Mutating an antibody Fv against a Bacillales Imm74 family immunity protein

A strand glycine with an accessible backbone is the most distinctive residue of this site on the target, an Imm74 family immunity protein from Bacillales. Around it lie small hydroxyl side chains, a hydrophobic patch and several glutamates.

Target sequence: MKIIGTSSYIKIQDFVGKSMIIEGEMIVNGFVAYKSSMTHWEEPNRHIIVSDEDRERLIKAVVEESKNKGFSIEFE

Starting Fv: VH: EVKLVESGGGLVKPGGSLKLSCTASGIILSRYIMSWVRQIPEKRLEWVASIMRSGSTYYPDSVKGRFTISRDNVRNILYLQMSSLRSEDTALYYCARLSYIDYWGQGTLVTVSS VL: DIVMTQAAFSNPVTLGTSASISCRSTKSVNEGDFYYTFYWYLQKPGQSPQLLIYQISELASGVPDRFSSSGSGTDFTLRISRVEAEDVGVYYCAQEYLARVTFGGGTKLEIK

Backbone model:
Amino acid sequence: MKIIGTSSYIKIQDFVGKSMIIEGEMIVNGFVAYKSSMTHWEEPNRHIIVSDEDRERLIKAVVEESKNKGFSIEFE
Amino acid sequence: EVKLVESGGGLVKPGGSLKLSCTASGIILSRYIMSWVRQIPEKRLEWVASIMRSGSTYYPDSVKGRFTISRDNVRNILYLQMSSLRSEDTALYYCARLSYIDYWGQGTLVTVSS
Amino acid sequence: DIVMTQAAFSNPVTLGTSASISCRSTKSVNEGDFYYTFYWYLQKPGQSPQLLIYQISELASGVPDRFSSSGSGTDFTLRISRVEAEDVGVYYCAQEYLARVTFGGGTKLEIK
Repeated sequence: MKIIGTSSYIKIQDFVGKSMIIEGEMIVNGFVAYKSSMTHWEEPNRHIIVSDEDRERLIKAVVEESKNKGFSIEFE
Repeated sequence: EVKLVESGGGLVKPGGSLKLSCTASGIILSRYIMSWVRQIPEKRLEWVASIMRSGSTYYPDSVKGRFTISRDNVRNILYLQMSSLRSEDTALYYCARLSYIDYWGQGTLVTVSS
Repeated sequence: DIVMTQAAFSNPVTLGTSASISCRSTKSVNEGDFYYTFYWYLQKPGQSPQLLIYQISELASGVPDRFSSSGSGTDFTLRISRVEAEDVGVYYCAQEYLARVTFGGGTKLEIK
């Protein structure tokens, strides 16, 4: 999983190449991401439904990847 | 159909205070990082304040301690309280969202002059 | 302090040809910098600014693909293929780092 971070959002890309923008905000040495913004994949995959199970799987993957990169991503 | 409308600009003497408002429709301001950006006529844009969804605020040194960004989540209004105004604060002030999707108002003019 | 530098005017261009607008930052950007992003904005005459490019090279929603952007280190370039009359205006680069935003001085696009 790839993660690109800004002060106001992260962009994730899964192993299949689908990408999602997850809104949030920077905190000291970390980022707080908003689960409620995980509503759709970016084009061309916008038609693919993001289920509650998909969301939880993606959250776990993002949190694990952030530990590997030495900063904290929390979800609210 | 997002619409941001700034108000409260006008003429003020140096050392004075002014409070700008930004009313919003089509978005809930408390869900986004919101900013004030000013433009000196025919000159550069300058970011002057941001407020995070959490309520954390950020300012450049040029206005820090003189300007305060805030919002009223019930009324869906963003504010910029300006004090100790100087002639160099004369500008058109925009309410904006600055992200991968942007929104801007039309601006409200603040003139600081003796 | 971060400074974003642009020439005040582009070389004048003929409609239908391409244009380039440059921006230089005093902050060197490394791939993978967290809390960093880079924007291009267009301000058409009499209008508020509008986003063209975010994250150095990503087109904002609704922006035609004749706009493109690239850059690394301190140097960034916006390119416009097939310039149209509606592209007239001032182009601003901007960067955001640690929630603080800095705009360039703007480059006015001129048509011959």

Every structure and binding effect here comes from computation, with nothing measured. Binder residues are marked HC (heavy chain) or LC (light chain), and unmarked residues are the target's. Numbering is sequential along each chain.

At the start, LC Y35 pairs backbones with that glycine, G5, while LC F34 rests against G5, I10, F31 and F71. LC E96 hydrogen-bonds to S7, and the HC loops cover E23, E25 and M26.

Round 1. Once HC R31H, HC R53V and HC R97Y are introduced, the predicted interaction stays about the same, and the start remains the current lead. HC 31 makes no stable contact in either form. HC V53 keeps the backbone hydrogen bond to E25 but leaves Y34, and HC Y97 gives up the salt bridge to E23. Elsewhere, HC S99 loses its bond to S8, and LC F34 trades F31 for I3. None of these arginines appears essential.

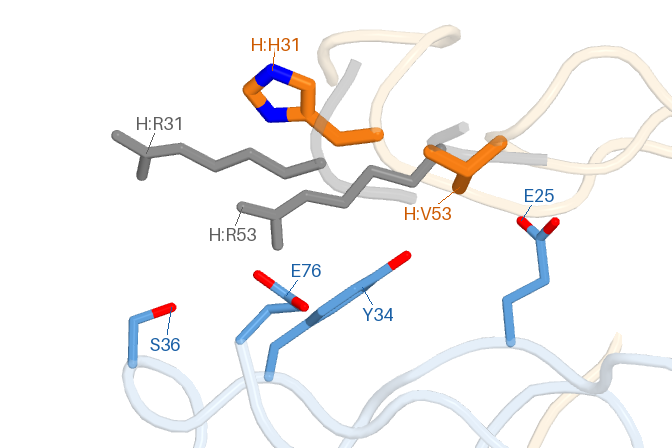
HC R53V and HC R31H with E25, Y34, S36 and E76, showing old side chains in gray, new ones in orange and target residues in blue. These views use one predicted model apiece and draw its polar contacts as dashes; the text follows the consensus of the predictions, so the two can differ.

Round 2. LC F34I, LC Y35V and LC L98I may make the binder less potent than the current lead, by prediction, and are dropped. Beforehand, LC F34 covers the hydrophobic patch, LC Y35 lies on M26 and bonds to the backbones of G5, I27 and G30, and LC L98 grazes M26. The mutant cannot be placed reliably. Smaller, branched side chains may replace the two rings poorly, though no mutation is isolated.

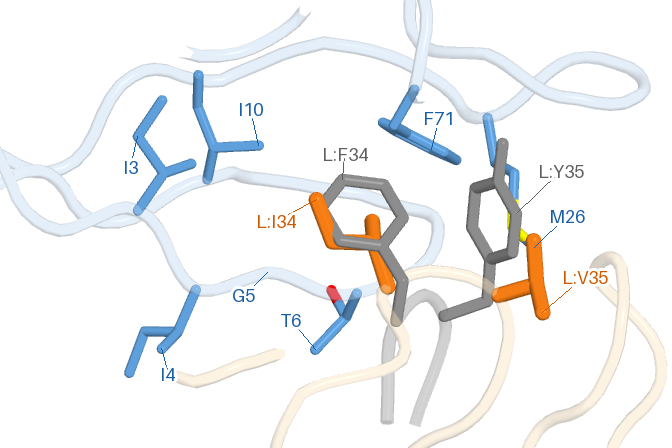
LC F34I and LC Y35V with target residues including G5, I10, M26 and F71.

Round 3. LC D33P with LC E96Y: a large predicted regression from the current lead, which stands. LC D33 only brushes G5, whereas LC E96 hydrogen-bonds to S7. The mutant has no dependable bound model. Proline may distort its loop, tyrosine may crowd S7, or both.

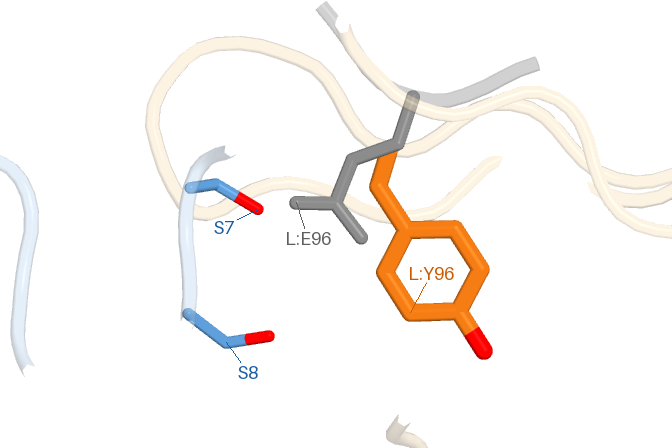
LC E96Y with S7 and S8.

Round 4. Variant HC Y58N, LC Y35F, LC T37S: predicted binding is on par with the current lead, so it is not kept. HC N58 loses the tyrosine's contact with M26, and LC S37 merely skims T6 and Y9 where threonine sits against T6. Without a hydroxyl, LC F35 drops the bonds to I27 and G30, yet it keeps the G5 pairing and M26 contact and adds T6 and F31. The ring and backbone seem to matter more than the hydroxyl.

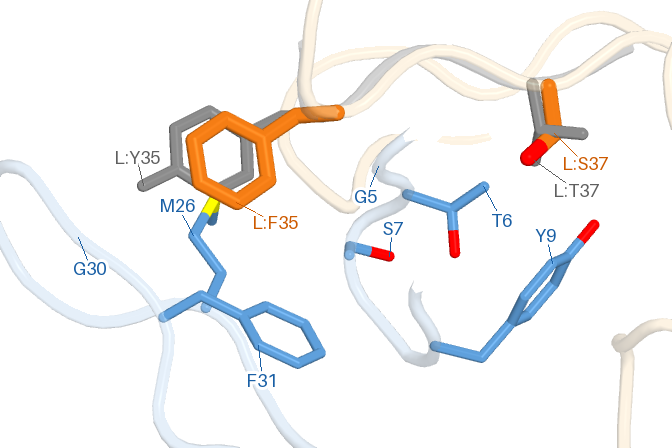
LC Y35F and LC T37S with target residues including G5, T6, Y9, M26 and F31.

Round 5. For predicted binding, LC D33S is neutral, and the current lead stays. Both side chains leave this residue at the fringe of G5, so its charge probably contributes little.

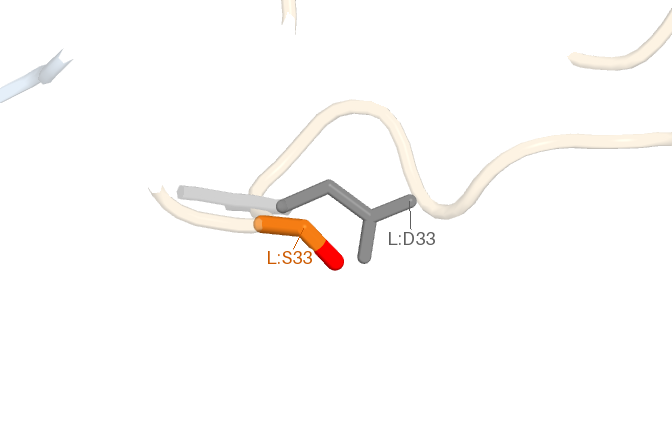
LC D33S, with no target residue near enough to draw.

Round 6. Once HC S54G, HC R97N and LC T37Y are introduced, the modelled interaction weakens sharply, and the set is discarded. The original residues supply hydrogen bonds to E25, a salt bridge to E23 and contact with T6, respectively. No trustworthy complex emerges afterwards. Removing partners of both glutamates while adding bulk beside T6 may be too much at once.

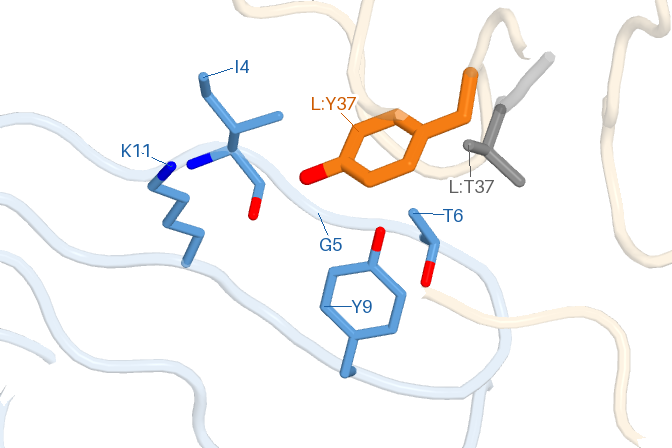
LC T37Y with I4, G5, T6, Y9 and K11.

Round 7. HC S54K, HC Y58L and LC T37Y are predicted to render the binder less potent than the current lead, and are not kept. HC K54 retains the backbone bond to E25 and exchanges serine's side-chain bond for a salt bridge to E76. HC L58 loses M26. LC Y37 spreads from T6 onto I4 and G5, bonding to the G5 backbone, and LC E96 adds a bond to the S7 backbone. These gains do not explain the decline; strain around the larger LC 37 or the loss at M26 might.

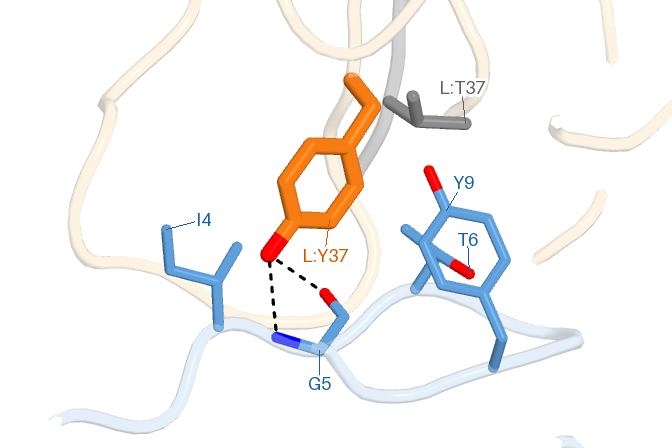
LC T37Y with I4, G5, T6 and Y9.

Round 8. Variant LC E96H: predicted binding is far looser than for the current lead, so glutamate stays. The carboxylate hydrogen-bonds to S7, while the histidine mutant finds no reliable placement. This single change shows that the position is sensitive, and suggests that S7 suits an acidic acceptor better than a ring.

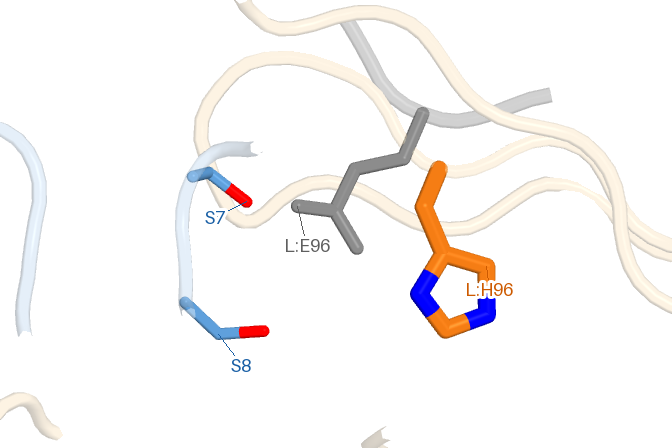
LC E96H with S7 and S8.

Round 9. For predicted binding, HC S54R is beneficial, and the mutant becomes the current lead. Arginine loses serine's side-chain bond to E25 but keeps the backbone bond, lies along E25 and forms a salt bridge with E76. HC I33 also settles against E25. A long cation plausibly suits this acidic corner. Lysine reaches E76 too in round 7, where the accompanying mutations may mask a benefit.

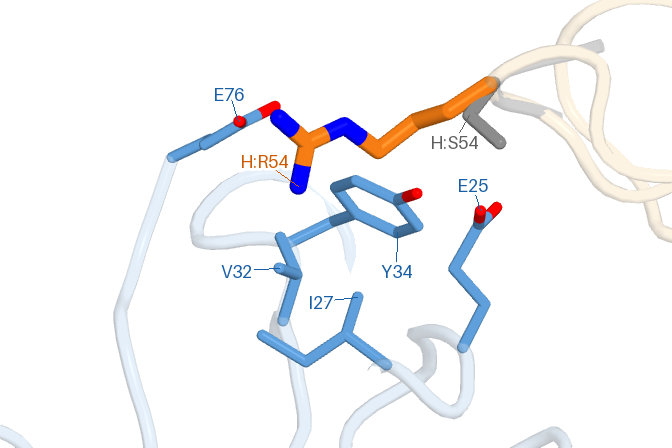
HC S54R with E25, I27, V32, Y34 and E76.

Round 10. Once HC M52F and LC Y36D are introduced, the computed interaction strengthens, and both enter the current lead. HC F52 covers E25 and M26 as methionine does, perhaps more snugly with its flat ring. LC 36 goes from grazing G5 and T6 to grazing only G5. Nearby, LC F34 gains I3 and I73 but loses F31, LC Y35 gains T6, and LC L98 leaves M26. Neither mutation can be credited alone.

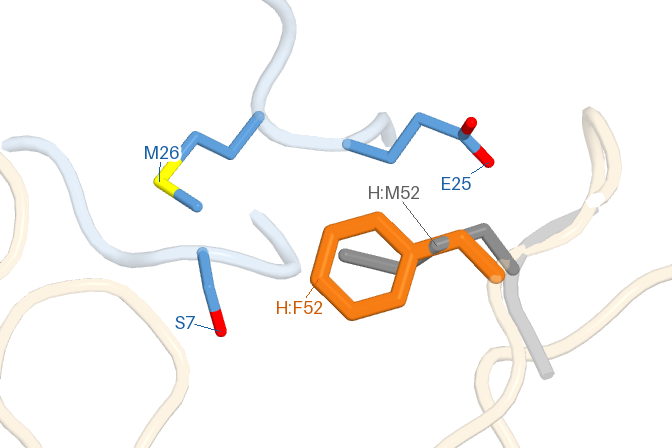
HC M52F with S7, E25 and M26.

Round 11. LC D36Y, LC T37D and LC E96D: a predicted improvement on the current lead, and all are carried forward. The restored LC Y36 now pairs backbones with G5. LC D37 keeps T6 and adds both packing and a hydrogen bond with Y9. LC D96 still bonds to S7, though no longer to its backbone. LC F34 returns from I3 to F31, and LC Y35 releases T6 and S7. The short acids may let the loops seat more closely, but their effects are not separated.

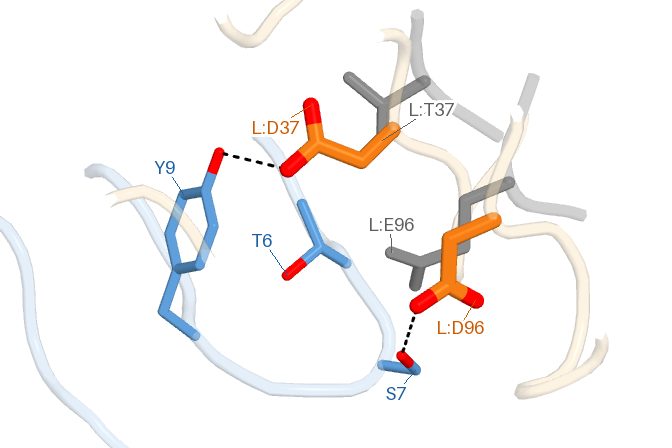
LC T37D and LC E96D with T6, S7 and Y9.

Round 12. LC F34Q is expected to leave the binder about as potent as the current lead, and is not adopted. Glutamine keeps F71, loses I10 and F31, and replaces packing against G5 with a hydrogen bond to its backbone. That bond may offset the lost hydrophobic contact.

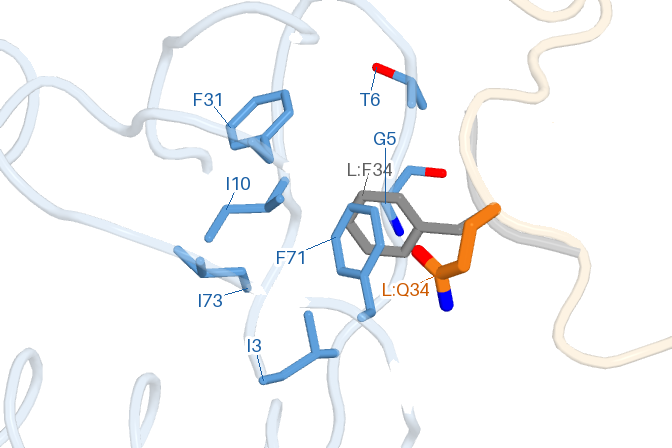
LC F34Q with target residues including G5, I10, F31 and F71.

Round 13. LC R100S: no predicted change from the current lead, which stands. Neither residue engages the target consistently, which probably explains the indifference.

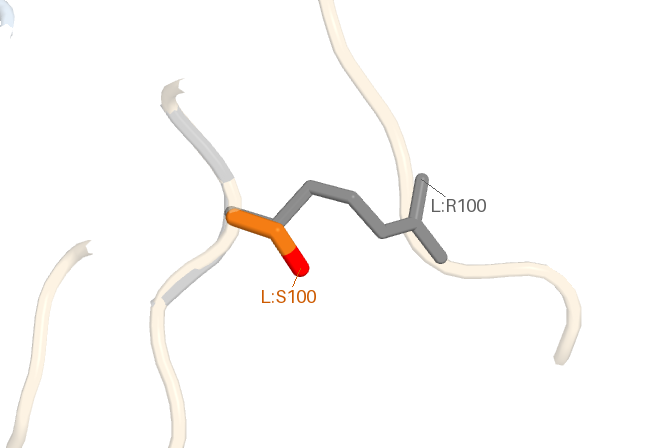
LC R100S, with no target residue in drawing range.

Round 14. Variant HC S30R: modelled binding is on par with the current lead, and serine stays. Serine has no lasting target contact, and the longer arginine finds none either. Extra positive charge seems of little use without a partner.

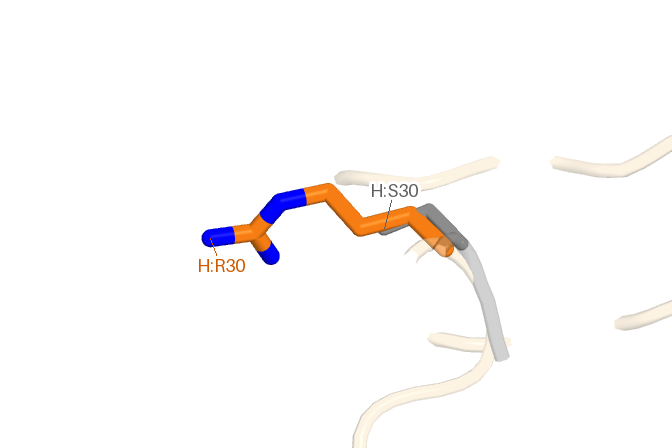
HC S30R, with no target residue close enough to show.

Round 15. For predicted binding, HC Y32N, LC G32D and LC F34Q are together neutral, and none is kept. HC N32 loses a faint touch on E23, and LC 32 has no stable contact before or after. LC Q34 holds only F71, and HC F52 slips off M26. Glutamine lacks its G5 bond here, so the phenylalanine's wider packing may simply be dispensable.

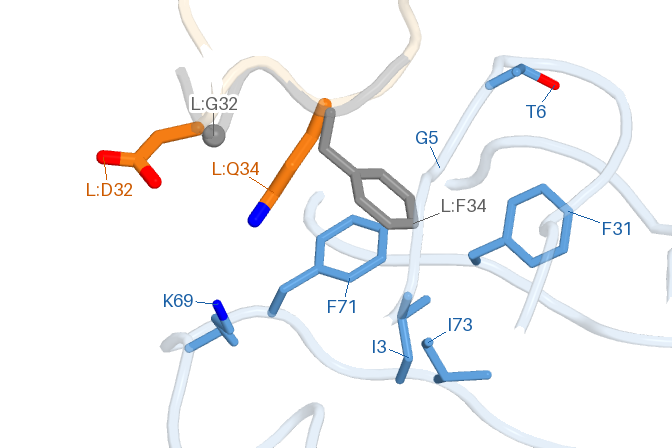
LC F34Q and LC G32D with target residues including G5, F31, K69 and F71.

The best design overall comes from round 11. It carries HC M52F, HC S54R, LC T37D and LC E96D, and is predicted to bind far better than the start, with a confidently modelled interface.

Final Fv: VH: EVKLVESGGGLVKPGGSLKLSCTASGIILSRYIMSWVRQIPEKRLEWVASIFRRGSTYYPDSVKGRFTISRDNVRNILYLQMSSLRSEDTALYYCARLSYIDYWGQGTLVTVSS VL: DIVMTQAAFSNPVTLGTSASISCRSTKSVNEGDFYYDFYWYLQKPGQSPQLLIYQISELASGVPDRFSSSGSGTDFTLRISRVEAEDVGVYYCAQDYLARVTFGGGTKLEIK

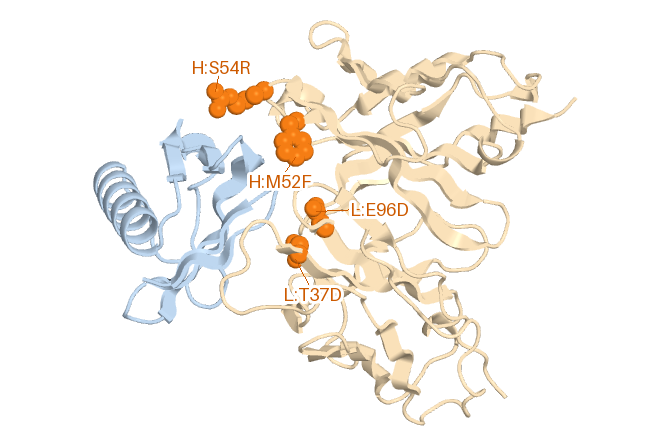
The whole final complex, with the target in pale blue, the binder in pale orange and side chains that differ from the start as orange spheres.

The predictions favor a binder that pairs the backbones of LC 35 and LC 36 with G5 and lays an aromatic LC 35 on M26. They favor an acid at LC 96 for S7 and, in combination, aspartates there and at LC 37 beside T6 and Y9. Arginine at HC 54, spanning E25 and E76, is the one isolated gain, while phenylalanine at HC 52 belongs to a favorable pair. HC Y100 against Y9, I21 and E23, and LC E58 against K11, also carry the interface but go untested. LC 34 accepts glutamine, and charge changes at HC 30, LC 33 and LC 100 make little difference. The predictions disfavor a ring at LC 96 most clearly. On the weaker evidence of combined mutations, they also disfavor tyrosine at LC 37 and branched aliphatic residues replacing both rings at LC 34 and LC 35.